Engineer: The target is a DUF2288 domain-containing protein from Myxococcota.

Target sequence: MRETLLASMGPIEFSDIRAHLARGAVILVDPSLDLLEVGEAVARDDKARVGTWIEKGLIGKPTLEQIEAWSKIEGPAWTSLVVQPFVLIREGVTSNEPS

Starting minibinder: NPAYYIPPGMSVREYLRYVFFDPDETAEQIIFLYRQIIEDGDVTEEKIEDLEEMIEFYEEYGDEENAEKLKKVLEELKAAYNQ

Predicted structure:
């Protein structure tokens, strides 16, 4: 499971995020969180951790204003990780470090 | 103690899909994004199928108003694809 999640992790550009947004699949992850750790918690059905992150506003959905701003940025400015059926998106290209 | 929003009988994936979900804002985003796809000439069969699945999702969710809005966009998408 961790190996599969890690293999899906990488830089992504807006044209690919757009397709995932259009399917309602995007979860926006705060830069303070480890993207792989969040993906593992979702995959393991860790309700306590995911619930806490939602309550603190560290996991959310992008707004239309953010999406419009993103659409003007060229190149791979985000990091993605796939946890079917979702795609977790974090701003920035630096890889998440394991915690 | 933080209040947990995920009920014991609901998986994290079910919660994220059905409860952590704003149907009106999401529909507005979908409409914006598909119109941008049309403007860019980037329509594919996969994108048409994806929109059809989202329409089915809205119908199953019970949001017929947003489902109808997305059906109008689907007609635009199909028309652009067939040009």
């Amino acid at each position: 499971m961790r190996e599969t999640l890690l293999a899906s992790m990488g830089p992504i550009e807006f044209s690919d995020i757009r397709a995932h947004l259009a399917r309602g699949a995007v979860i926006l992850v705060d830069p303070s969180l480890d993207l792989l750790e969040v993906g593992e918690a979702v995959a393991r059905d860790d309700k306590a951790r995911v619930g806490t992150w939602i309550e603190k506003g560290l996991i959310g959905k992008p707004t239309l204003e953010q999406i419009e701003a993103w659409s003007k940025i060229e190149g791979p400015a985000w990091t993605s990780l796939v946890v079917q059926p979702f795609v977790l998106i974090r701003e920035g290209v630096t890889s998440n470090e394991p915690s | 103690n933080p209040a947990y929003y995920i009920p014991p009988g609901m998986s994290v994936r079910e919660y994220l899909r059905y409860v952590f979900f704003d149907p009106d804002e999401t529909a507005e985003q979908i409409i914006f994004l598909y119109r941008q796809i049309i403007e860019d000439g980037d329509v594919t069969e996969e994108k048409i199928e994806d929109l059809e699945e989202m329409i089915e999702f809205y119908e199953e969710y019970g949001d017929e108003e947003n489902a109808e809005k997305l059906k109008k966009v689907l007609e635009e998408l199909k028309a652009a694809y067939n040009q």

Analyst: Every structure and outcome here is computed by a model rather than measured.

Engineer: The first candidate changes binder L to Y at position 33 and I to Q at 37. Both touch target R18, and L33 also meets L21 and I67. How does it stack up against the start?

Analyst: Far behind on predicted binding, so the start remains the running best. No reliable pose emerges; tyrosine may be too large for the leucine's site.

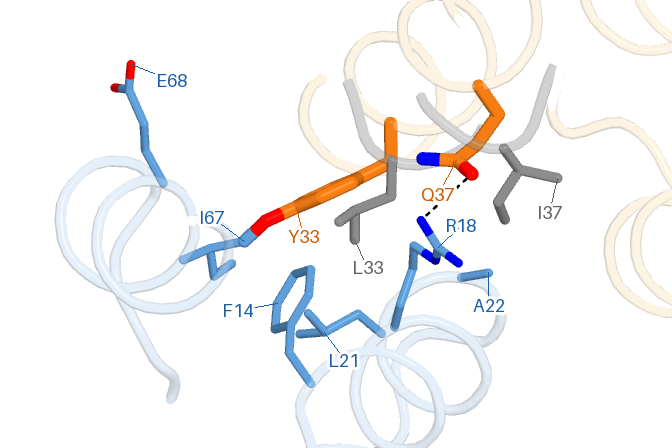
Substitutions at 33 and 37 near target R18, L21 and I67, with old side chains gray, new ones orange and target residues blue. The close-ups each come from a single predicted structure, whose polar contacts are dashed; the description keeps to bonds found in a majority of the models.

Engineer: Would M to R at 10 and I to E at 37 outcompete the running best? M10's backbone hydrogen-bonds to target K47; I37 rests against target R18.

Analyst: No, it would plausibly lose. R10 keeps that bond and E37 forms a salt bridge with R18, but binder F20 loses its backbone bond to target K61.

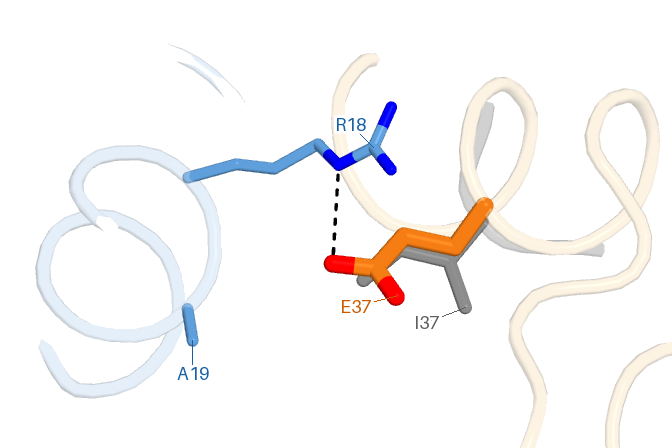
I to E at 37, beside target R18 and A19.

Engineer: Would Y to F at 5, E to Y at 25 and Q to L at 36 hurt? Y5 has no steady contact, E25 grazes target P62 to L64, and Q36 hydrogen-bonds to target R18.

Analyst: Yes, badly, by prediction. Y25 bonds to the P62 and L64 backbones, but L36 only skims R18, and binder Q29 leaves L64. No single substitution can be blamed.

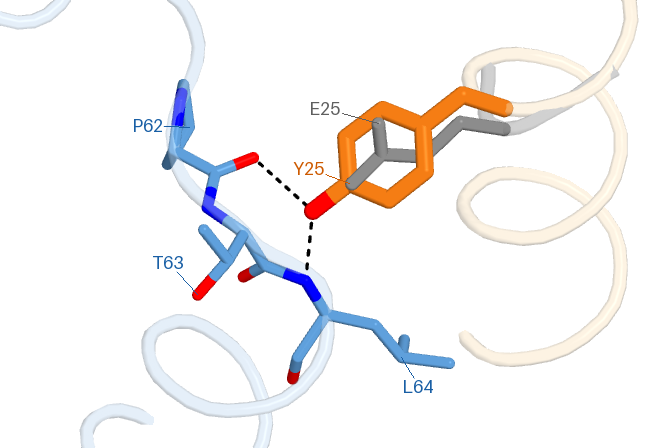
E to Y at 25, beside target P62, T63 and L64.

Engineer: Do Y to F at 4 and M to K at 54 improve recognition? Y4 touches target G51, and M54 target R23.

Analyst: No, predicted recognition worsens. F4 shifts to target I54 and E55. K54 still meets R23, where like charges may repel.

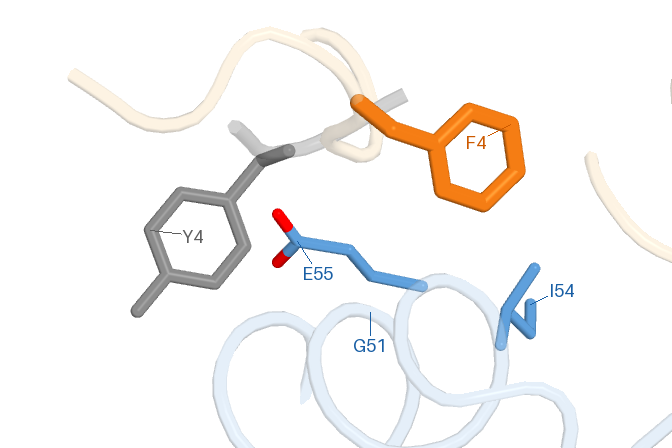
Y to F at 4 near target G51, I54 and E55, with the old binder overlaid on the new pose.

Engineer: What's the likely effect of A to N at 3, M to Y at 10 and I to D at 37? The originals meet target E55 (faintly), K47 and R18, respectively.

Analyst: Likely no real change, so the start stays. D37 gains a salt bridge to R18 while binder D40 and D42 lose theirs, suggesting the acids compete for one partner.

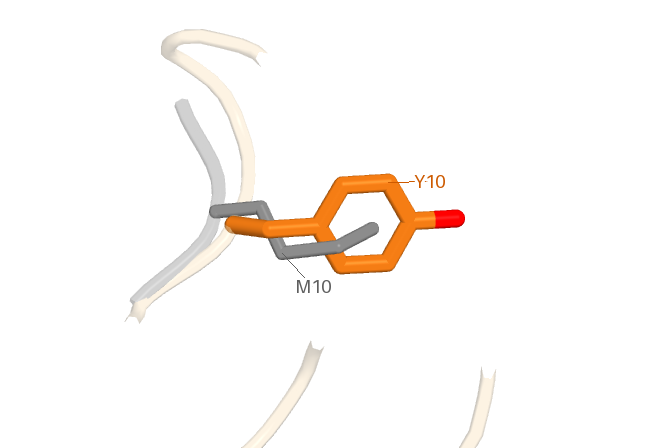
M to Y at 10, with no target residue close enough to draw.

Engineer: How does T to R at 26 with Q to L at 36 stack up? T26 has no steady contact; Q36 hydrogen-bonds to target R18.

Analyst: Ahead in predicted binding, and it becomes the running best. R26 bonds to the backbone of target L21 and A22, while L36 nestles against target F14 and R18. Arginine's reach and the added nonpolar contact may both help, though the same leucine appeared in a much poorer candidate.

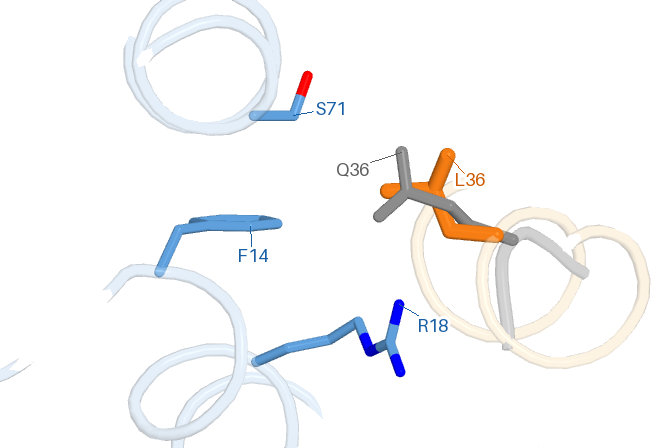
Q to L at 36, beside target F14, R18 and S71.

Engineer: Would N to A at 1 and I to V at 37 outcompete that? N1 makes no lasting contact; I37 leans on target R18.

Analyst: Plausibly not; they look evenly matched, so neither substitution is kept. The shorter valine only brushes R18, apparently at little cost.

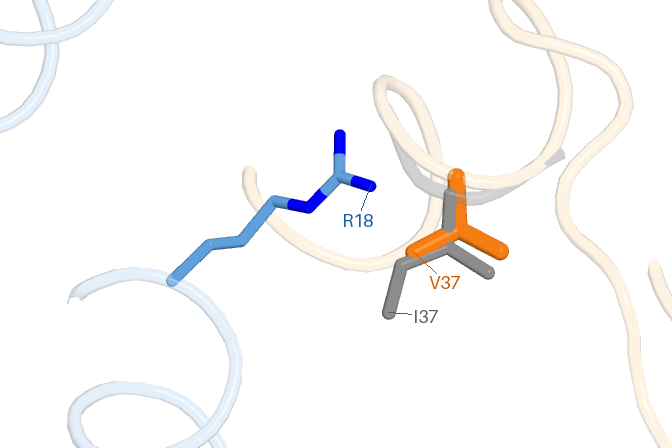
I to V at 37, beside target R18.

Engineer: Would P to Q at 7, V to H at 12 and M to I at 54 hurt? P7 grazes target K47, and M54 target A22 and R23. V12 sits among target V42, D45, K47 and V50.

Analyst: Yes, they're predicted to hurt. H12 loses the V42 contact and valine's backbone bond to D45, so a polar ring may fit this hollow poorly.

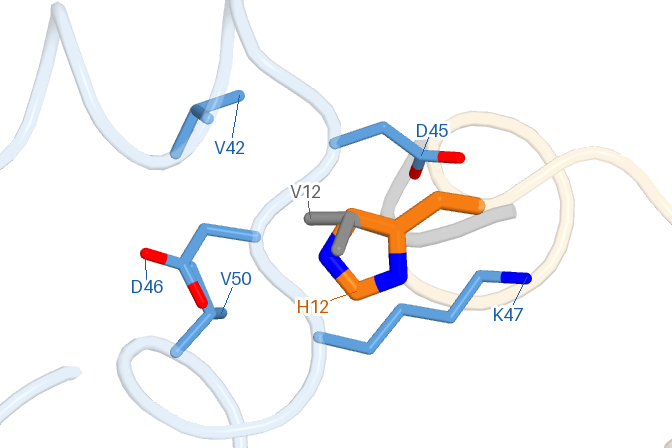
V to H at 12, among target V42, D45, K47 and V50.

Engineer: Do F to S at 20 and I to W at 37 improve recognition? F20 covers target I54, G60 and K61; I37 touches target R18.

Analyst: No, predicted recognition is about level, and the running best stands. S20 retains only K61, while W37 spreads over target R18, A19 and A22, perhaps compensating.

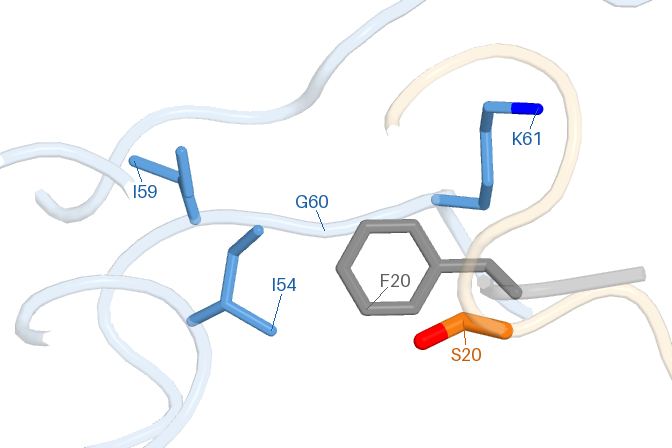
F to S at 20, near target I54, G60 and K61.

Engineer: What's the likely effect of P to K at 2, V to I at 12 and R to E at 13? P2 has no steady partner, V12 occupies the hollow by target V42, and R13 bonds to target Q84's backbone.

Analyst: Likely a loss in binding. I12 keeps valine's contacts, but binder L16 leaves V42. E13 drops the Q84 bond, plausibly because glutamate cannot donate to a backbone carbonyl.

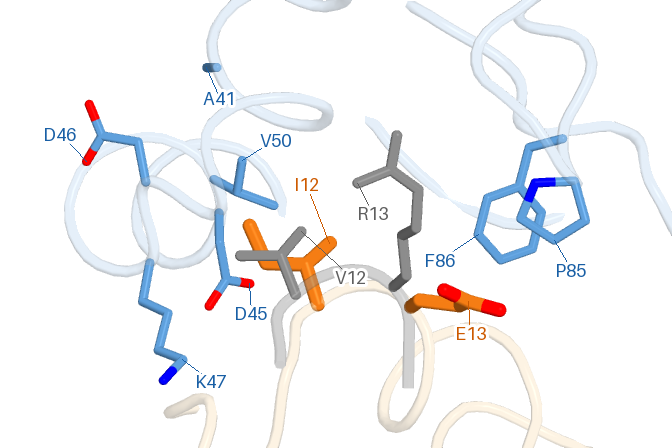
Substitutions at 12 and 13, near target D45, V50, P85 and F86.

Engineer: How does M to K at 10 with R to Y at 17 stack up? M10's backbone binds target K47; R17 skims target P85 and F86.

Analyst: Roughly level in the prediction, and not kept. Y17 grazes F86. K10 preserves the K47 bond, as arginine and tyrosine did, consistent with a main-chain role.

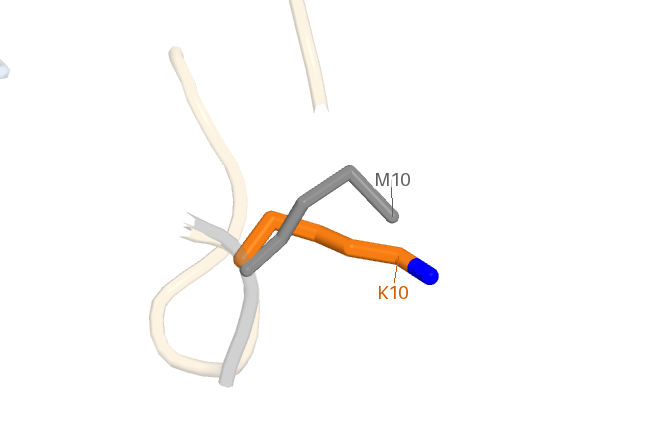
M to K at 10, with no target residue near enough to show.

Engineer: Would I to N at 6, L to K at 16 and F to E at 32 outcompete the running best? On the target, I6 touches K47, L16 meets V42 and F86, and F32 spans L64, I67, E68 and S71.

Analyst: No, it is predicted to lose heavily, with no dependable pose. Putting polar or charged groups on these largely greasy surfaces probably costs too much.

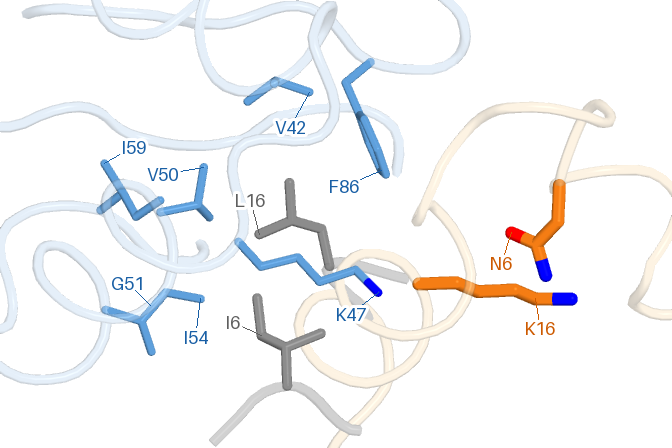
Substitutions at 6 and 16 near target V42, K47 and F86, overlaid on the earlier design's pose.

Engineer: Would L to K at 33 and D to Y at 42 hurt? L33 lies against target L21, A22 and I67; D42 salt-bridges target R18.

Analyst: Yes, severely, in the model, which cannot place the binder with confidence. Lysine would likely bury a charge, and tyrosine cannot replace the salt bridge.

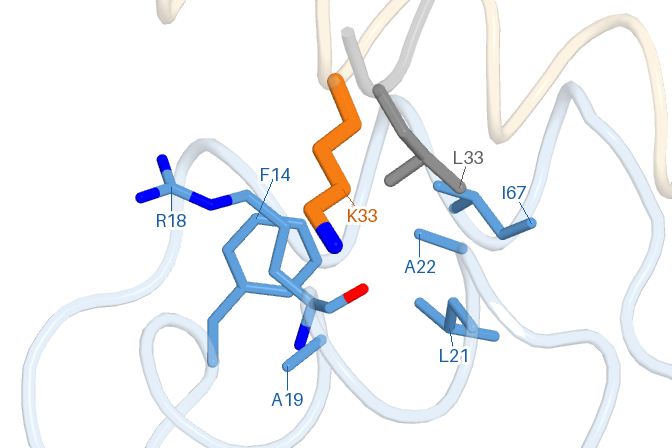
L to K at 33 near target L21, A22 and I67, overlaid on the earlier design's pose.

Engineer: Do I to E at 6 and Q to R at 29 improve recognition? I6 touches target K47; Q29 bonds to target P62's backbone and contacts L64 and I67.

Analyst: No, predicted recognition worsens sharply. E6 still meets K47. R29 trades P62 for target L21's backbone, and binder R26 loses its bond there, suggesting the arginines compete.

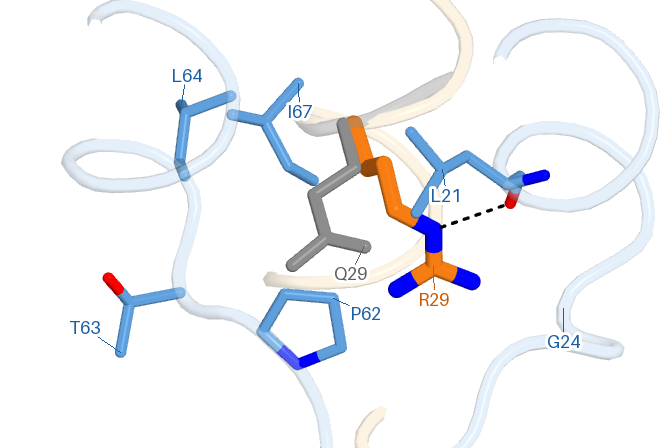
Q to R at 29, among target L21, P62, L64 and I67.

Engineer: What's the likely effect of R to M at 26 and M to P at 54? R26 bonds to target L21 and A22; M54 grazes A22 and R23.

Analyst: Likely a large loss in binding. M26 cannot donate those hydrogen bonds and merely brushes target G24. Proline may also distort the binder's third helix.

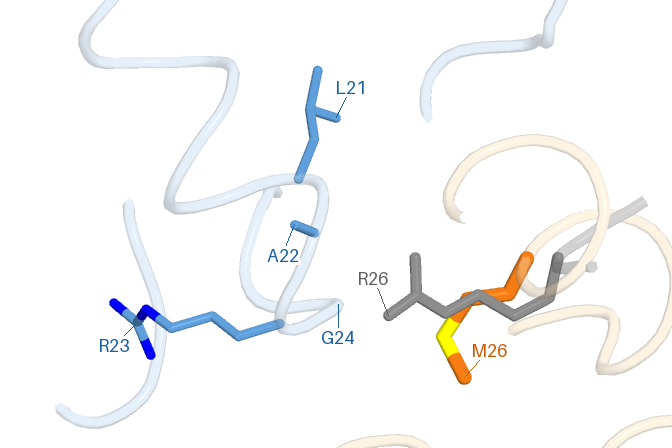
R to M at 26, beside target L21, A22 and G24.

Engineer: How does P to L at 2, E to K at 28 and I to M at 37 stack up? P2 lacks steady contact, E28 skims target L64, and I37 touches target R18.

Analyst: Ahead in predicted binding; all three carry forward. K28 settles against L64, M37 keeps R18, and L2 finds no partner. Lysine's long nonpolar stem may help, but no substitution is isolated.

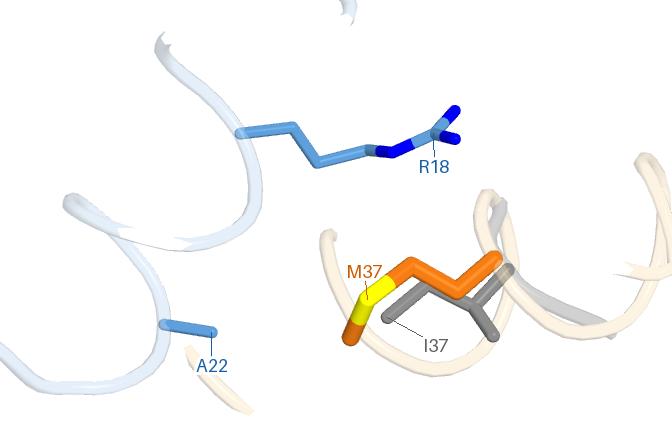
I to M at 37, beside target R18 and A22.

Engineer: Would L to I at 2, P to A at 7 and F to M at 20 outcompete that? L2 has no steady contact, P7 grazes target K47, and F20 covers target I54, G60 and K61.

Analyst: Plausibly not; they look evenly matched, so these are dropped. M20 retains I54 and G60 and bonds to K61 through its backbone, apparently standing in for phenylalanine.

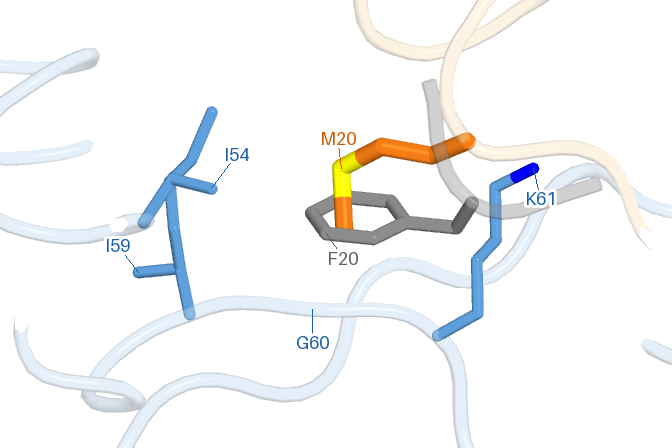
F to M at 20, near target I54, G60 and K61.

Engineer: Which design is best overall?

Analyst: The one carrying L2, R26, K28, L36 and M37, predicted to bind far better than the start: NLAYYIPPGMSVREYLRYVFFDPDERAKQIIFLYRLMIEDGDVTEEKIEDLEEMIEFYEEYGDEENAEKLKKVLEELKAAYNQ

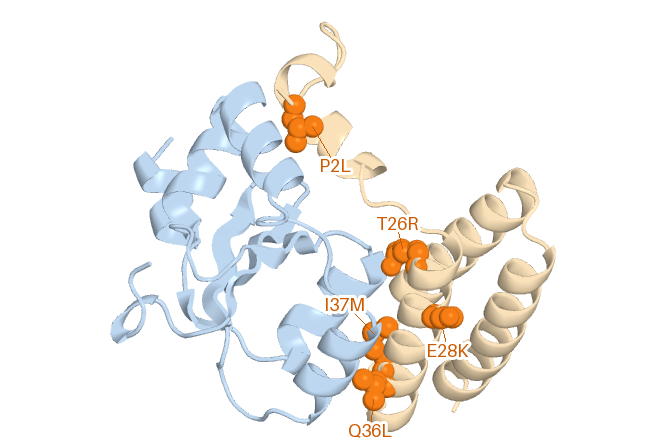
The whole final complex, target pale blue and binder pale orange, with side chains changed from the start as orange spheres.

Engineer: What does this target want from a binder?

Analyst: The predictions favor two mostly nonpolar patches edged with hydrogen bonds, though grouped substitutions leave individual roles uncertain. On the binder's first helix, small V12 and hydrophobic L16 cover target V42, V50 and F86, while R13 bonds to Q84's backbone. On its second, aromatic F32 and aliphatic L33 and L36 cover target F14, L21, L64 and I67. Binder R26 and Q29 supply donors to the target's backbone, and acidic D40 and D42 pair with target R18.

Binder positions 10, 20 and 37 appear more tolerant, though an extra acid at 37 brings no predicted gain. The predictions argue against charges at 16, 32 or 33, a bulky ring at 12 or 33, removing the donors at 13 or 26, arginine at 29, and proline within the third helix.